The starting design is an antibody Fv that settles into no reliable predicted position on its target, a DUF3127 domain-containing protein from Hyphomicrobiales. All structures and binding outcomes here are computed, not measured.

Target sequence: MNLNDAFPSNYLKSDDLKGREVKVTIANYKMEKLGDETKLVLFFEGKDKGMVCNKTNANRIAHFYGQNLDGWKGKEILLGTELVDFQGKTTEALRVKGGSKPSSDDGAPFDDSEIPF

Starting design: VH: QVQLVQSGAEVKKPGASVKVSCKASGYNAINLGDSWVRQAPGQGIEWMGWIIARYGITNYAQKVQGRVTMTTDRSTSTAYMDLRSLRSDDTAVYYCARKVKIYSWSKGEEYEVLVWGQGTTVTVSS VL: DVVMTQSPLSLPVTLGQPASISCRSSQSLVNSKGENLLNWFQQRPGQSPRRLIYKASNRDSGVPDRFSGSGSGTDFTLKISRVEAEDVGFYYCMQHLGLSATFGGGTKVEIK

Predicted complex (target, then binder):
């Protein structure tokens, strides 16, 4: 697949959120060539667009789910927008607004410190 | 903020059942488990049980063992407590509590928070 | 079964003065990790319970620093350094060792 087949019209933009925050589940990822650079792209369950994942958003997701990209599959994140300054102009950018870190003991024995109190 | 909204008050006869719901609204926080307690009129707080959806496990207080079922519906962020074979001493306000995990963008860190529903009055009388 | 005993049952306090509530368990509340699985809850009149302290001494988010918890094993204390009008209500300790939970009988705090 060449770069033209992966062109930007298929990627999520801030306008697609319509000013709302949207919960999505990460289904998969790919490293795709976009111009001269290779970018991380996330794909979401039940959604028809992938998201180009910049370092800011990747770091936010890694805070919840760790640095291993395979560990992000099946995990939920909250997408929204933030106002950022870009080349002297205020624009809306896609941002991970939330997520939930799985318990560090996923697959570990359950204990009484985990009781919901 | 995350809020828990419980279903409305119920008046039941002995032998009937009641199903109380507890639905989250606001931020989509991660549910780490739900606890249920009750408080009879003029009395202290009594634990009924908990459910931890990620493990699919429950534990019930001995006093209600065999009469209670706690479930969750992840798609609606709703927990349920179904109490069967009601007796007059089941008259109480029933509360849900949910442990949730939340990321604070302003602080750049994760919190666990215990959130309470407003309570559901269940009256059992002949 | 674990028995939780609170004292006093009623605690009239002058506004601005300290208050202290005792909670005793019939057995140690220390888990295999060395944590004391004892929480403190506040219930203001007509309201749902609110967690104040978890694991004996950790103040929950948004809880004023006039509340502090101490103790270990079987003996635990909740202190309010200077009681305010909004502190009126019931206070409960609760243990959750061994995957179950037991509340104490409660302590009513009221302004004299």
């Amino acid at each position: 697949m060449n770069l033209n087949d992966a062109f930007p019209s298929n990627y999520l933009k801030s306008d697609d959120l319509k000013g709302r925050e949207v919960k999505v589940t990460i289904a998969n990822y790919k490293m795709e060539k976009l111009g001269d650079e290779t970018k991380l792209v996330l794909f979401f369950e039940g959604k028809d667009k992938g998201m180009v994942c910049n370092k800011t958003n990747a770091n936010r997701i890694a805070h919840f789910y760790g640095q291993n990209l395979d560990g992000w599959k099946g995990k939920e994140i909250l997408l929204g927008t933030e106002l950022v300054d870009f080349q002297g102009k205020t624009t809306e950018a896609l941002r991970v607004k939330g997520g939930s870190k799985p318990s560090s003991d996923d697959g570990a024995p359950f204990d009484d410190s985990e009781i919901p109190f | 903020q995350v809020q828990l909204v419980q279903s409305g008050a119920e008046v039941k006869k002995p032998g009937a059942s009641v199903k109380v719901s507890c639905k989250a609204s606001g931020y989509n926080a991660i549910n780490l488990g739900d606890s249920w307690v009750r408080q009879a009129p003029g009395q202290g707080i009594e634990w009924m049980g908990w459910i931890i959806a990620r493990y699919g496990i429950t534990n019930y207080a001995q006093k209600v063992q065999g009469r209670v079922t706690m479930t969750t519906d992840r798609s609606t962020s709703t927990a349920y407590m179904d109490l069967r074979s009601l007796r007059s001493d089941d008259t109480a306000v029933y509360y849900c509590a949910r442990k949730v995990k939340i990321y604070s963008w302003s602080k750049g860190e994760e919190y666990e928070v215990l959130v309470w529903g407003q309570g559901t009055t269940v009256t059992v009388s002949s | 079964d674990v028995v939780m005993t609170q004292s006093p049952l009623s605690l009239p306090v002058t506004l601005g003065q300290p208050a202290s509530i005792s909670c005793r368990s019939s057995q140690s509340l220390v888990n295999s990790k060395g944590e004391n699985l004892l929480n403190w809850f506040q219930q203001r009149p007509g309201q749902s319970p609110r967690r104040l302290i978890y694991k004996a001494s950790n103040r929950d988010s948004g809880v004023p620093d006039r509340f502090s918890g101490s103790g270990s094993g079987t003996d635990f204390t909740l202190k309010i350094s200077r009681v305010e009008a909004e502190d009126v209500g019931f206070y409960y300790c609760m243990q959750h060792l061994g995957l179950s939970a037991t509340f104490g009988g409660g302590t009513k705090v009221e302004i004299k």

HC and LC mark the binder's heavy and light chains, and numbering is sequential along each chain. Each step makes replacements in the baseline, the best design so far.

## Step 1

Problem: Is my colleague right that HC N28->Y, Y55->S, K101->Y and W105->F weaken predicted binding?

Solution: No, it is predicted to be far stronger, and this becomes the baseline. A defined pose emerges. In CDR-H3, HC Y101 lies against target F64, S100 and K101, and HC F105 against the helical target residues R60, H63 and F64, a surface suited to aromatic rings. HC S55 hydrogen-bonds to the target P109 backbone, while HC Y28 grazes target E21, K23 and L78. This step cannot apportion the credit.

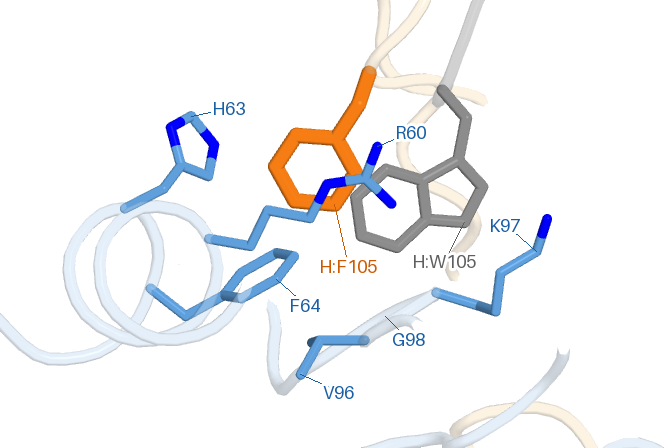
HC W105->F near target R60, H63 and F64, with the old side chain gray, the new orange and target residues blue. Only one of the repeated predictions is pictured each time, with dashes for its possible hydrogen bonds; the text follows the consensus of the predictions, so the two can differ.

## Step 2

Problem: May I ask whether HC Y27->G and K99->D with LC H96->Y and L99->R are bad news for binding?

Solution: Yes, very bad news in the prediction. No dependable pose remains. In the baseline, HC K99 hydrogen-bonds to the backbone of target S113 and I115, HC Y27 meets target E21, LC H96 meets target F117, and LC L99 brushes the same tail. Aspartate cannot donate lysine's hydrogen bonds, one possible cause among several.

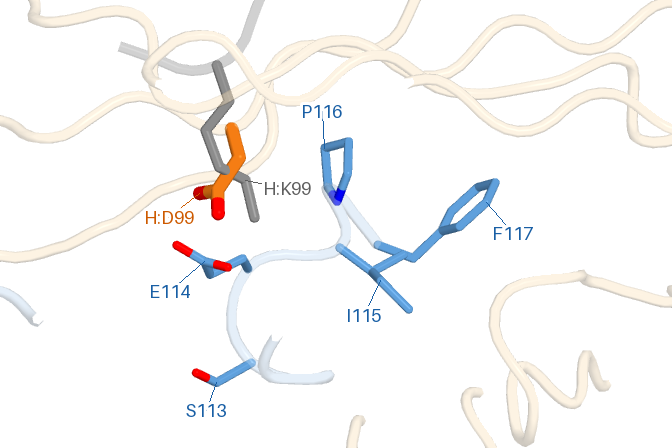
HC K99->D beside target S113, I115 and P116.

## Step 3

Problem: How would HC Y103->F change engagement with the target?

Solution: It greatly weakens modelled engagement. HC Y103, in CDR-H3, rests on target H63 and F64, whereas the variant has no clear placement. Only a hydroxyl is removed, and the contacts do not explain so large a loss.

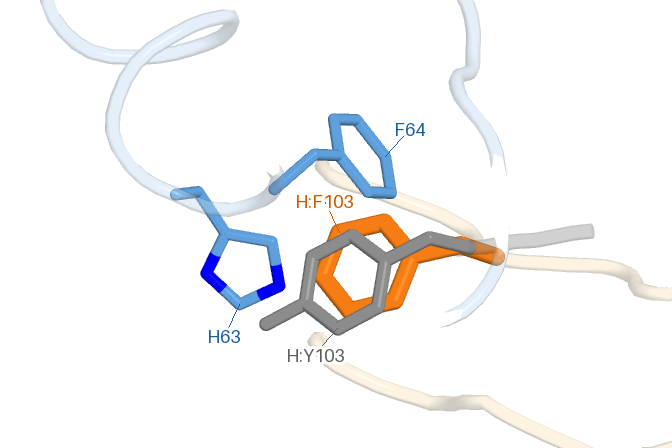
HC Y103->F beside target H63 and F64.

## Step 4

Problem: Suppose HC Y28->N, S55->R and F105->L were introduced with LC H96->R. What would happen to binding?

Solution: It is predicted to weaken sharply. The pose becomes uncertain. Leucine removes the HC F105 ring from the target helix, and long, charged arginines may fit poorly where HC S55 meets target P109 and LC H96 meets target F117. The lightly contacting HC Y28 goes too, and no cause is isolated.

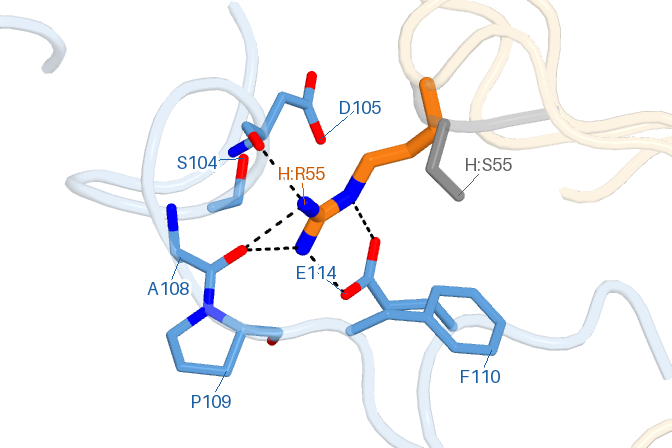
HC S55->R near target A108, P109 and F110.

## Step 5

Problem: Were the binder to carry HC S35->L, S55->R and A97->Y with LC S100->N, how would it fare?

Solution: Far worse than the baseline, by prediction. It finds no convincing pose. All four original residues are small and close to the target's tail: HC S35 and A97 by target P116, HC S55 by target P109, and LC S100 by target F117. Larger side chains plausibly crowd the tail out.

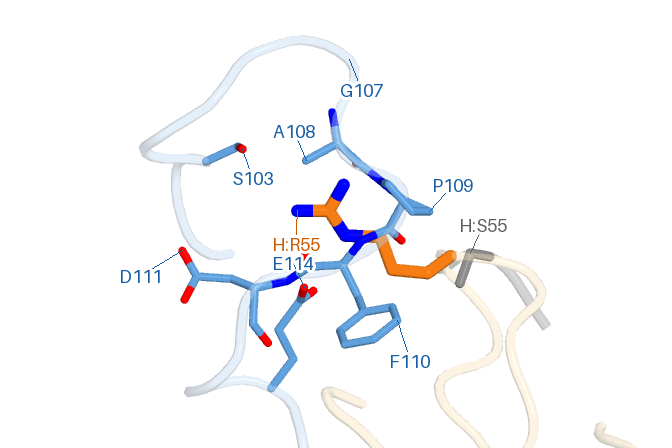
HC S55->R, laid onto the baseline pose, near target P109 and F110.

## Step 6

Problem: What is your verdict on HC S35->R: a help, a hindrance or neither?

Solution: A large predicted hindrance. HC S35, in CDR-H1, sits against target P116 and hydrogen-bonds to its backbone. Arginine alone is enough to unsettle the pose, suggesting a tight space that suits a small polar group, consistent with the leucine in step 5.

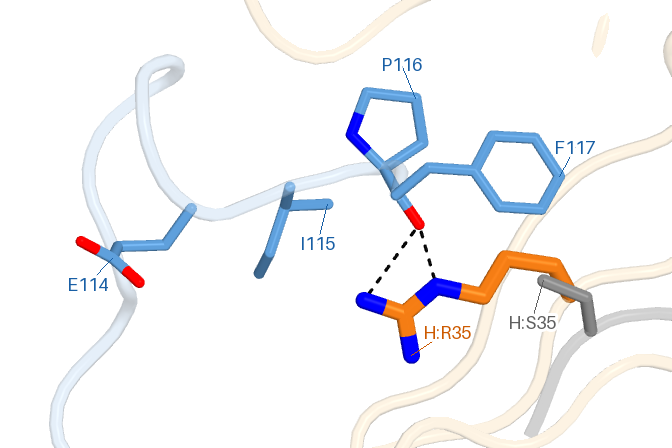
HC S35->R beside target P116 and F117.

## Step 7

Problem: Is it true, as my colleague thinks, that the HC Y101->K variant binds more poorly in the model?

Solution: Yes, predicted binding is weaker. Tyrosine covers target F64, S100 and K101, whereas lysine only skims target G46 in a shifted pose. Contacts rearrange elsewhere: HC I30 leaves target G99, for example, and LC N31 gains a hydrogen bond to target D112. This reversal isolates one replacement from step 1 and suggests that the ring helps anchor the pose.

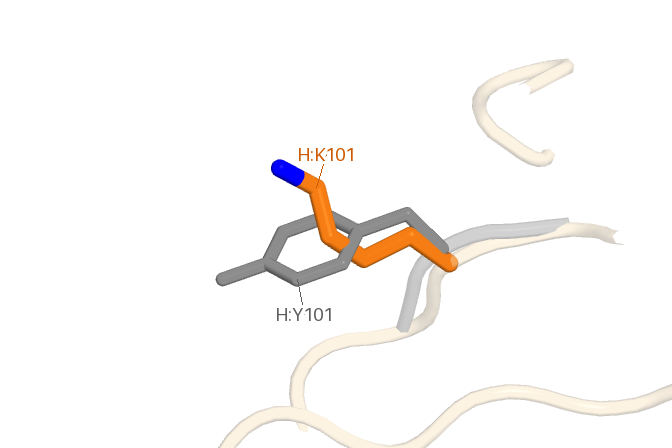
HC Y101->K, with the old binder laid onto the new pose and no target residue close enough to draw.

## Step 8

Problem: If you don't mind my asking, is HC I30->F bad news for binding?

Solution: No, the prediction is good news, and this becomes the baseline. In CDR-H1, isoleucine reaches only target G99 and S100. Phenylalanine keeps both and extends to target strand residues E76, I77, L78 and G98, probably because its broad ring covers more surface. Among other adjustments, HC S35 and V37 gain contact with target F117 as HC W50 loses it.

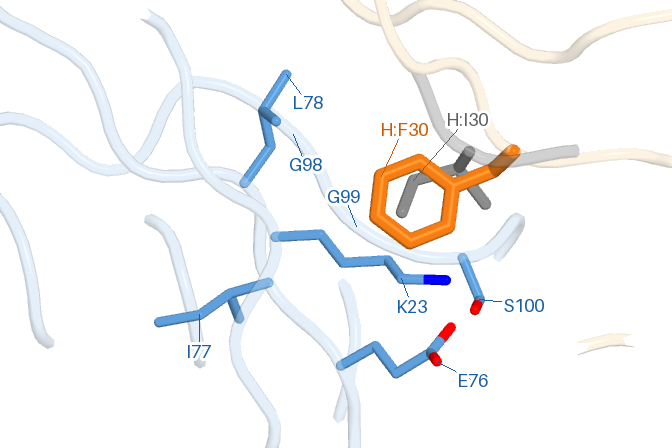
HC I30->F near target E76, I77, L78 and G98 to S100.

## Step 9

Problem: How would HC F30->Y, I52->V, F105->L and L114->I alter engagement?

Solution: They weaken computed engagement severely. The binder loses its defined position. Though chemically modest, they disturb several patches together: the target strands under HC F30, the helix under HC F105, and the tail beside HC I52 and L114. Their separate effects are unknown.

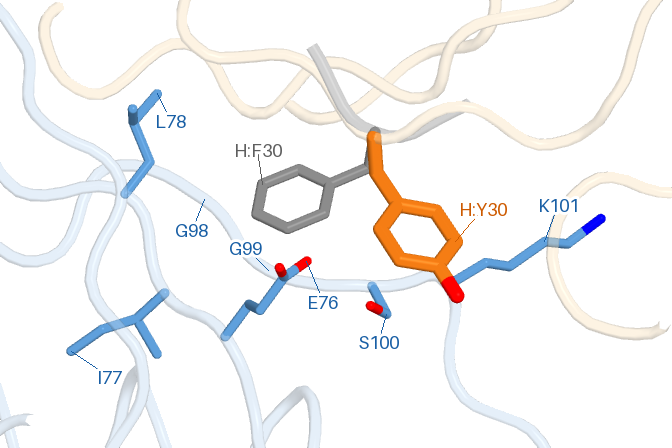
HC F30->Y, laid onto the baseline pose, near target E76, L78 and G99.

## Step 10

Problem: Suppose LC L99->N were introduced. What would become of binding?

Solution: Little change is predicted, and the baseline stays. Leucine, in CDR-L3, contacts target F110, D112 and I115, and asparagine retains target F110 and I115. A polar residue of similar size serves about equally, so hydrophobicity seems dispensable here.

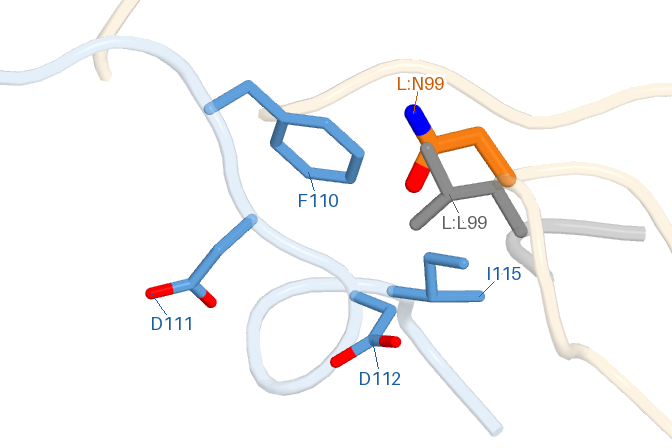
LC L99->N near target F110, D112 and I115.

## Step 11

Problem: Were the present baseline to carry HC Y103->F, how would it fare?

Solution: Worse, according to the prediction. Either ring lies against target H63 and F64, but with phenylalanine, nearby HC F105 loses target H63. Together with step 3, this favors tyrosine, whose hydroxyl may help position the loop indirectly.

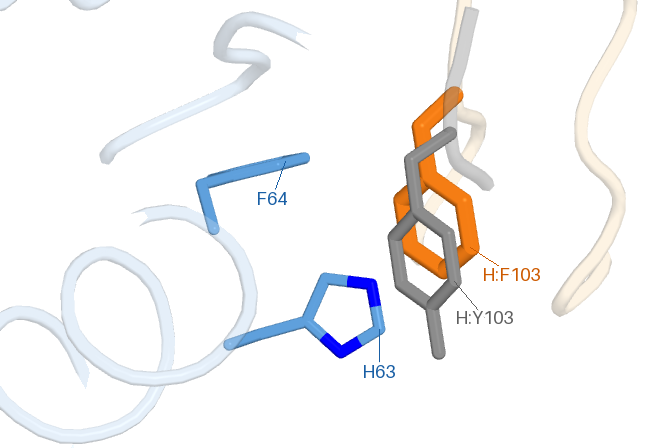
HC Y103->F next to target H63 and F64.

## Step 12

Problem: Could you give your verdict on LC N39->D: help, hindrance or neither?

Solution: Neither, really, in the model, so it is not kept. Asparagine, in CDR-L1, hydrogen-bonds to the target F117 backbone, while aspartate makes no lasting contact. Other losses include the salt bridge from LC K33 to target D111, but new HC contacts with target E114 and I115 may compensate.

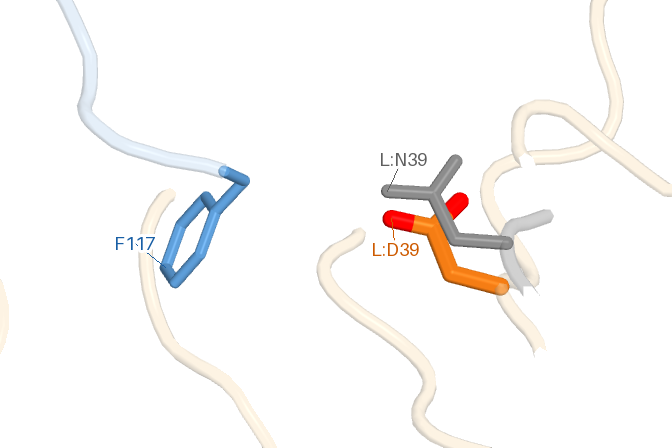
LC N39->D beside target F117.

## Step 13

Problem: My colleague expects poorer binding from HC Y28->Q, R54->L and Y103->I with LC L37->K. Do you agree?

Solution: Yes, predicted binding is far poorer. No trustworthy pose survives. HC R54, in CDR-H2, forms a salt bridge with target D106 and hydrogen bonds to target S103 and the K101 backbone, which leucine's side chain cannot do. The variant also removes rings from target K23 and L78 (HC Y28) and the helix (HC Y103), and alters LC L37 beside target D112, so the blame may be shared.

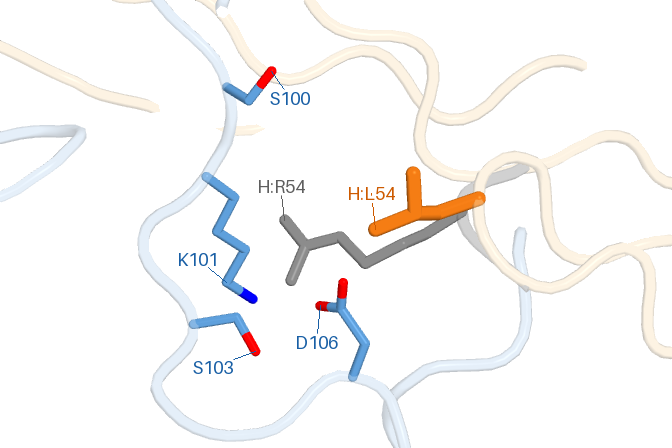
HC R54->L, laid onto the baseline pose, near target K101, S103 and D106.

## Step 14

Problem: May I ask whether HC V113->P is bad news?

Solution: No, it is good news for predicted binding, and this becomes the baseline. Neither residue at this CDR-H3 position steadily touches the target, so contacts do not explain the gain. Proline restricts the backbone and may steady its neighbors, HC E112 and L114.

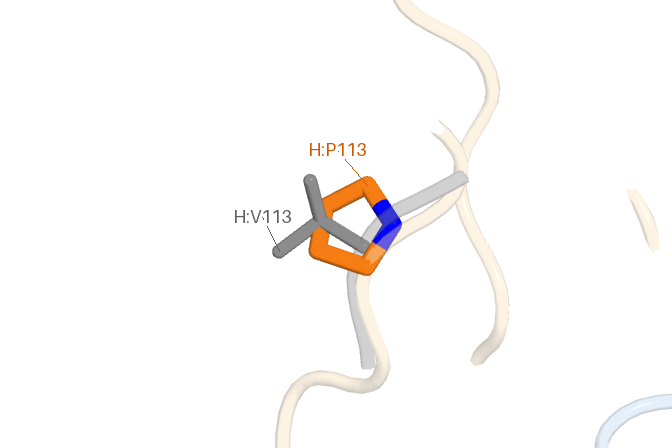
HC V113->P, with no target residue close enough to draw.

## Step 15

Problem: How would HC F105->Y change the binder's engagement?

Solution: It weakens predicted engagement greatly. Tyrosine keeps target R60 and F64 but trades target H63 for K97. Its hydroxyl may be awkward to accommodate, nudging the ring from its preferred seat on the helix.

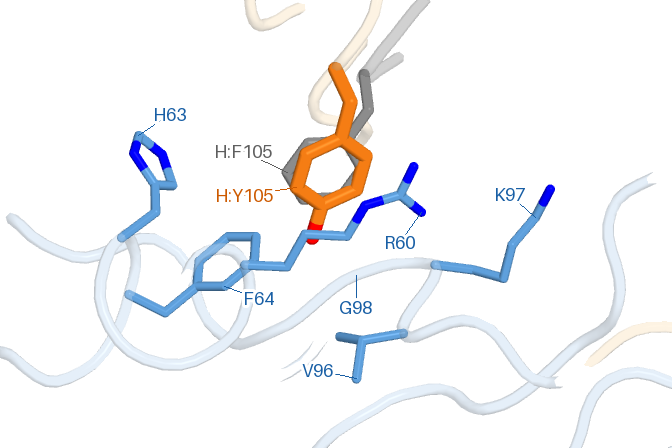
HC F105->Y near target R60, H63, F64 and K97.

## Step 16

Problem: Suppose HC F30->V, L32->G and E110->N came with LC L99->M. What would happen?

Solution: Binding is expected to fall steeply, and the baseline stands. The placement becomes unreliable. Valine probably cannot span the strand patch under HC F30, and glycine removes the HC L32 side chain from target K101. HC E110, grazing target K101, and LC L99, against target F110 and I115, change too, so no single cause is established.

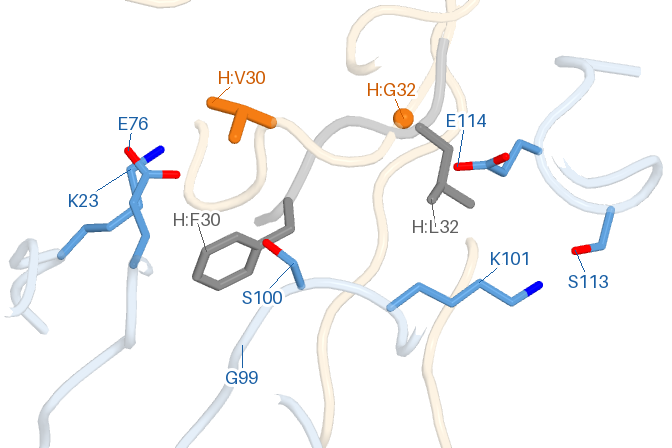
HC F30->V and L32->G, laid onto the baseline pose, near target K23, E76 and G99 to K101.

## The best design and what the target favors

The best design comes from step 14 and carries HC N28->Y, I30->F, Y55->S, K101->Y, W105->F and V113->P. It is predicted to bind far better than the start, with moderate confidence in its interface.

Final design: VH: QVQLVQSGAEVKKPGASVKVSCKASGYYAFNLGDSWVRQAPGQGIEWMGWIIARSGITNYAQKVQGRVTMTTDRSTSTAYMDLRSLRSDDTAVYYCARKVYIYSFSKGEEYEPLVWGQGTTVTVSS VL: DVVMTQSPLSLPVTLGQPASISCRSSQSLVNSKGENLLNWFQQRPGQSPRRLIYKASNRDSGVPDRFSGSGSGTDFTLKISRVEAEDVGFYYCMQHLGLSATFGGGTKVEIK

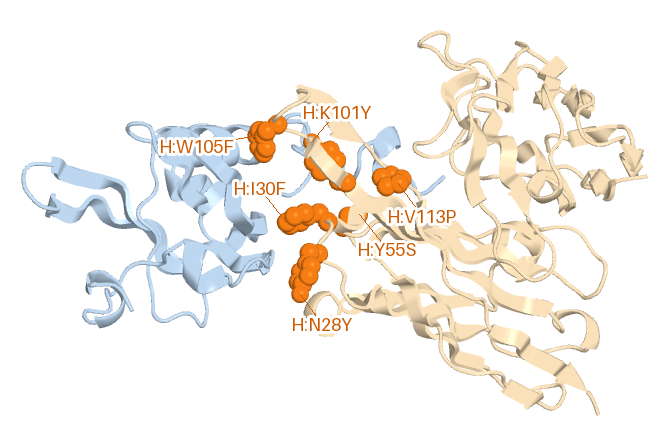
The final complex, with the target pale blue, the binder pale orange and side chains that differ from the start as orange spheres.

The predictions favor aromatic rings on the target's folded surface: HC F30 across the strands, and HC Y101, Y103 and F105 around the helix bearing target F64. Hydroxyls matter, with tyrosine preferred at HC 103 and phenylalanine at HC 105. Nearby, HC E112 forms a salt bridge with target K101, and proline is favored at HC 113.

They also favor a snug, largely hydrophobic pocket for the target's tail. HC W50 and I52 meet target F110 and P116, while HC W47 and L114 and LC M94 and A101 surround target F117. Small HC S35 and basic HC K99 and LC R51 hydrogen-bond to the tail's backbone.

LC 99 tolerates asparagine and LC 39 aspartate. The predictions argue against bulk at HC 35, lysine at HC 101, and treating phenylalanine and tyrosine as interchangeable on the helix.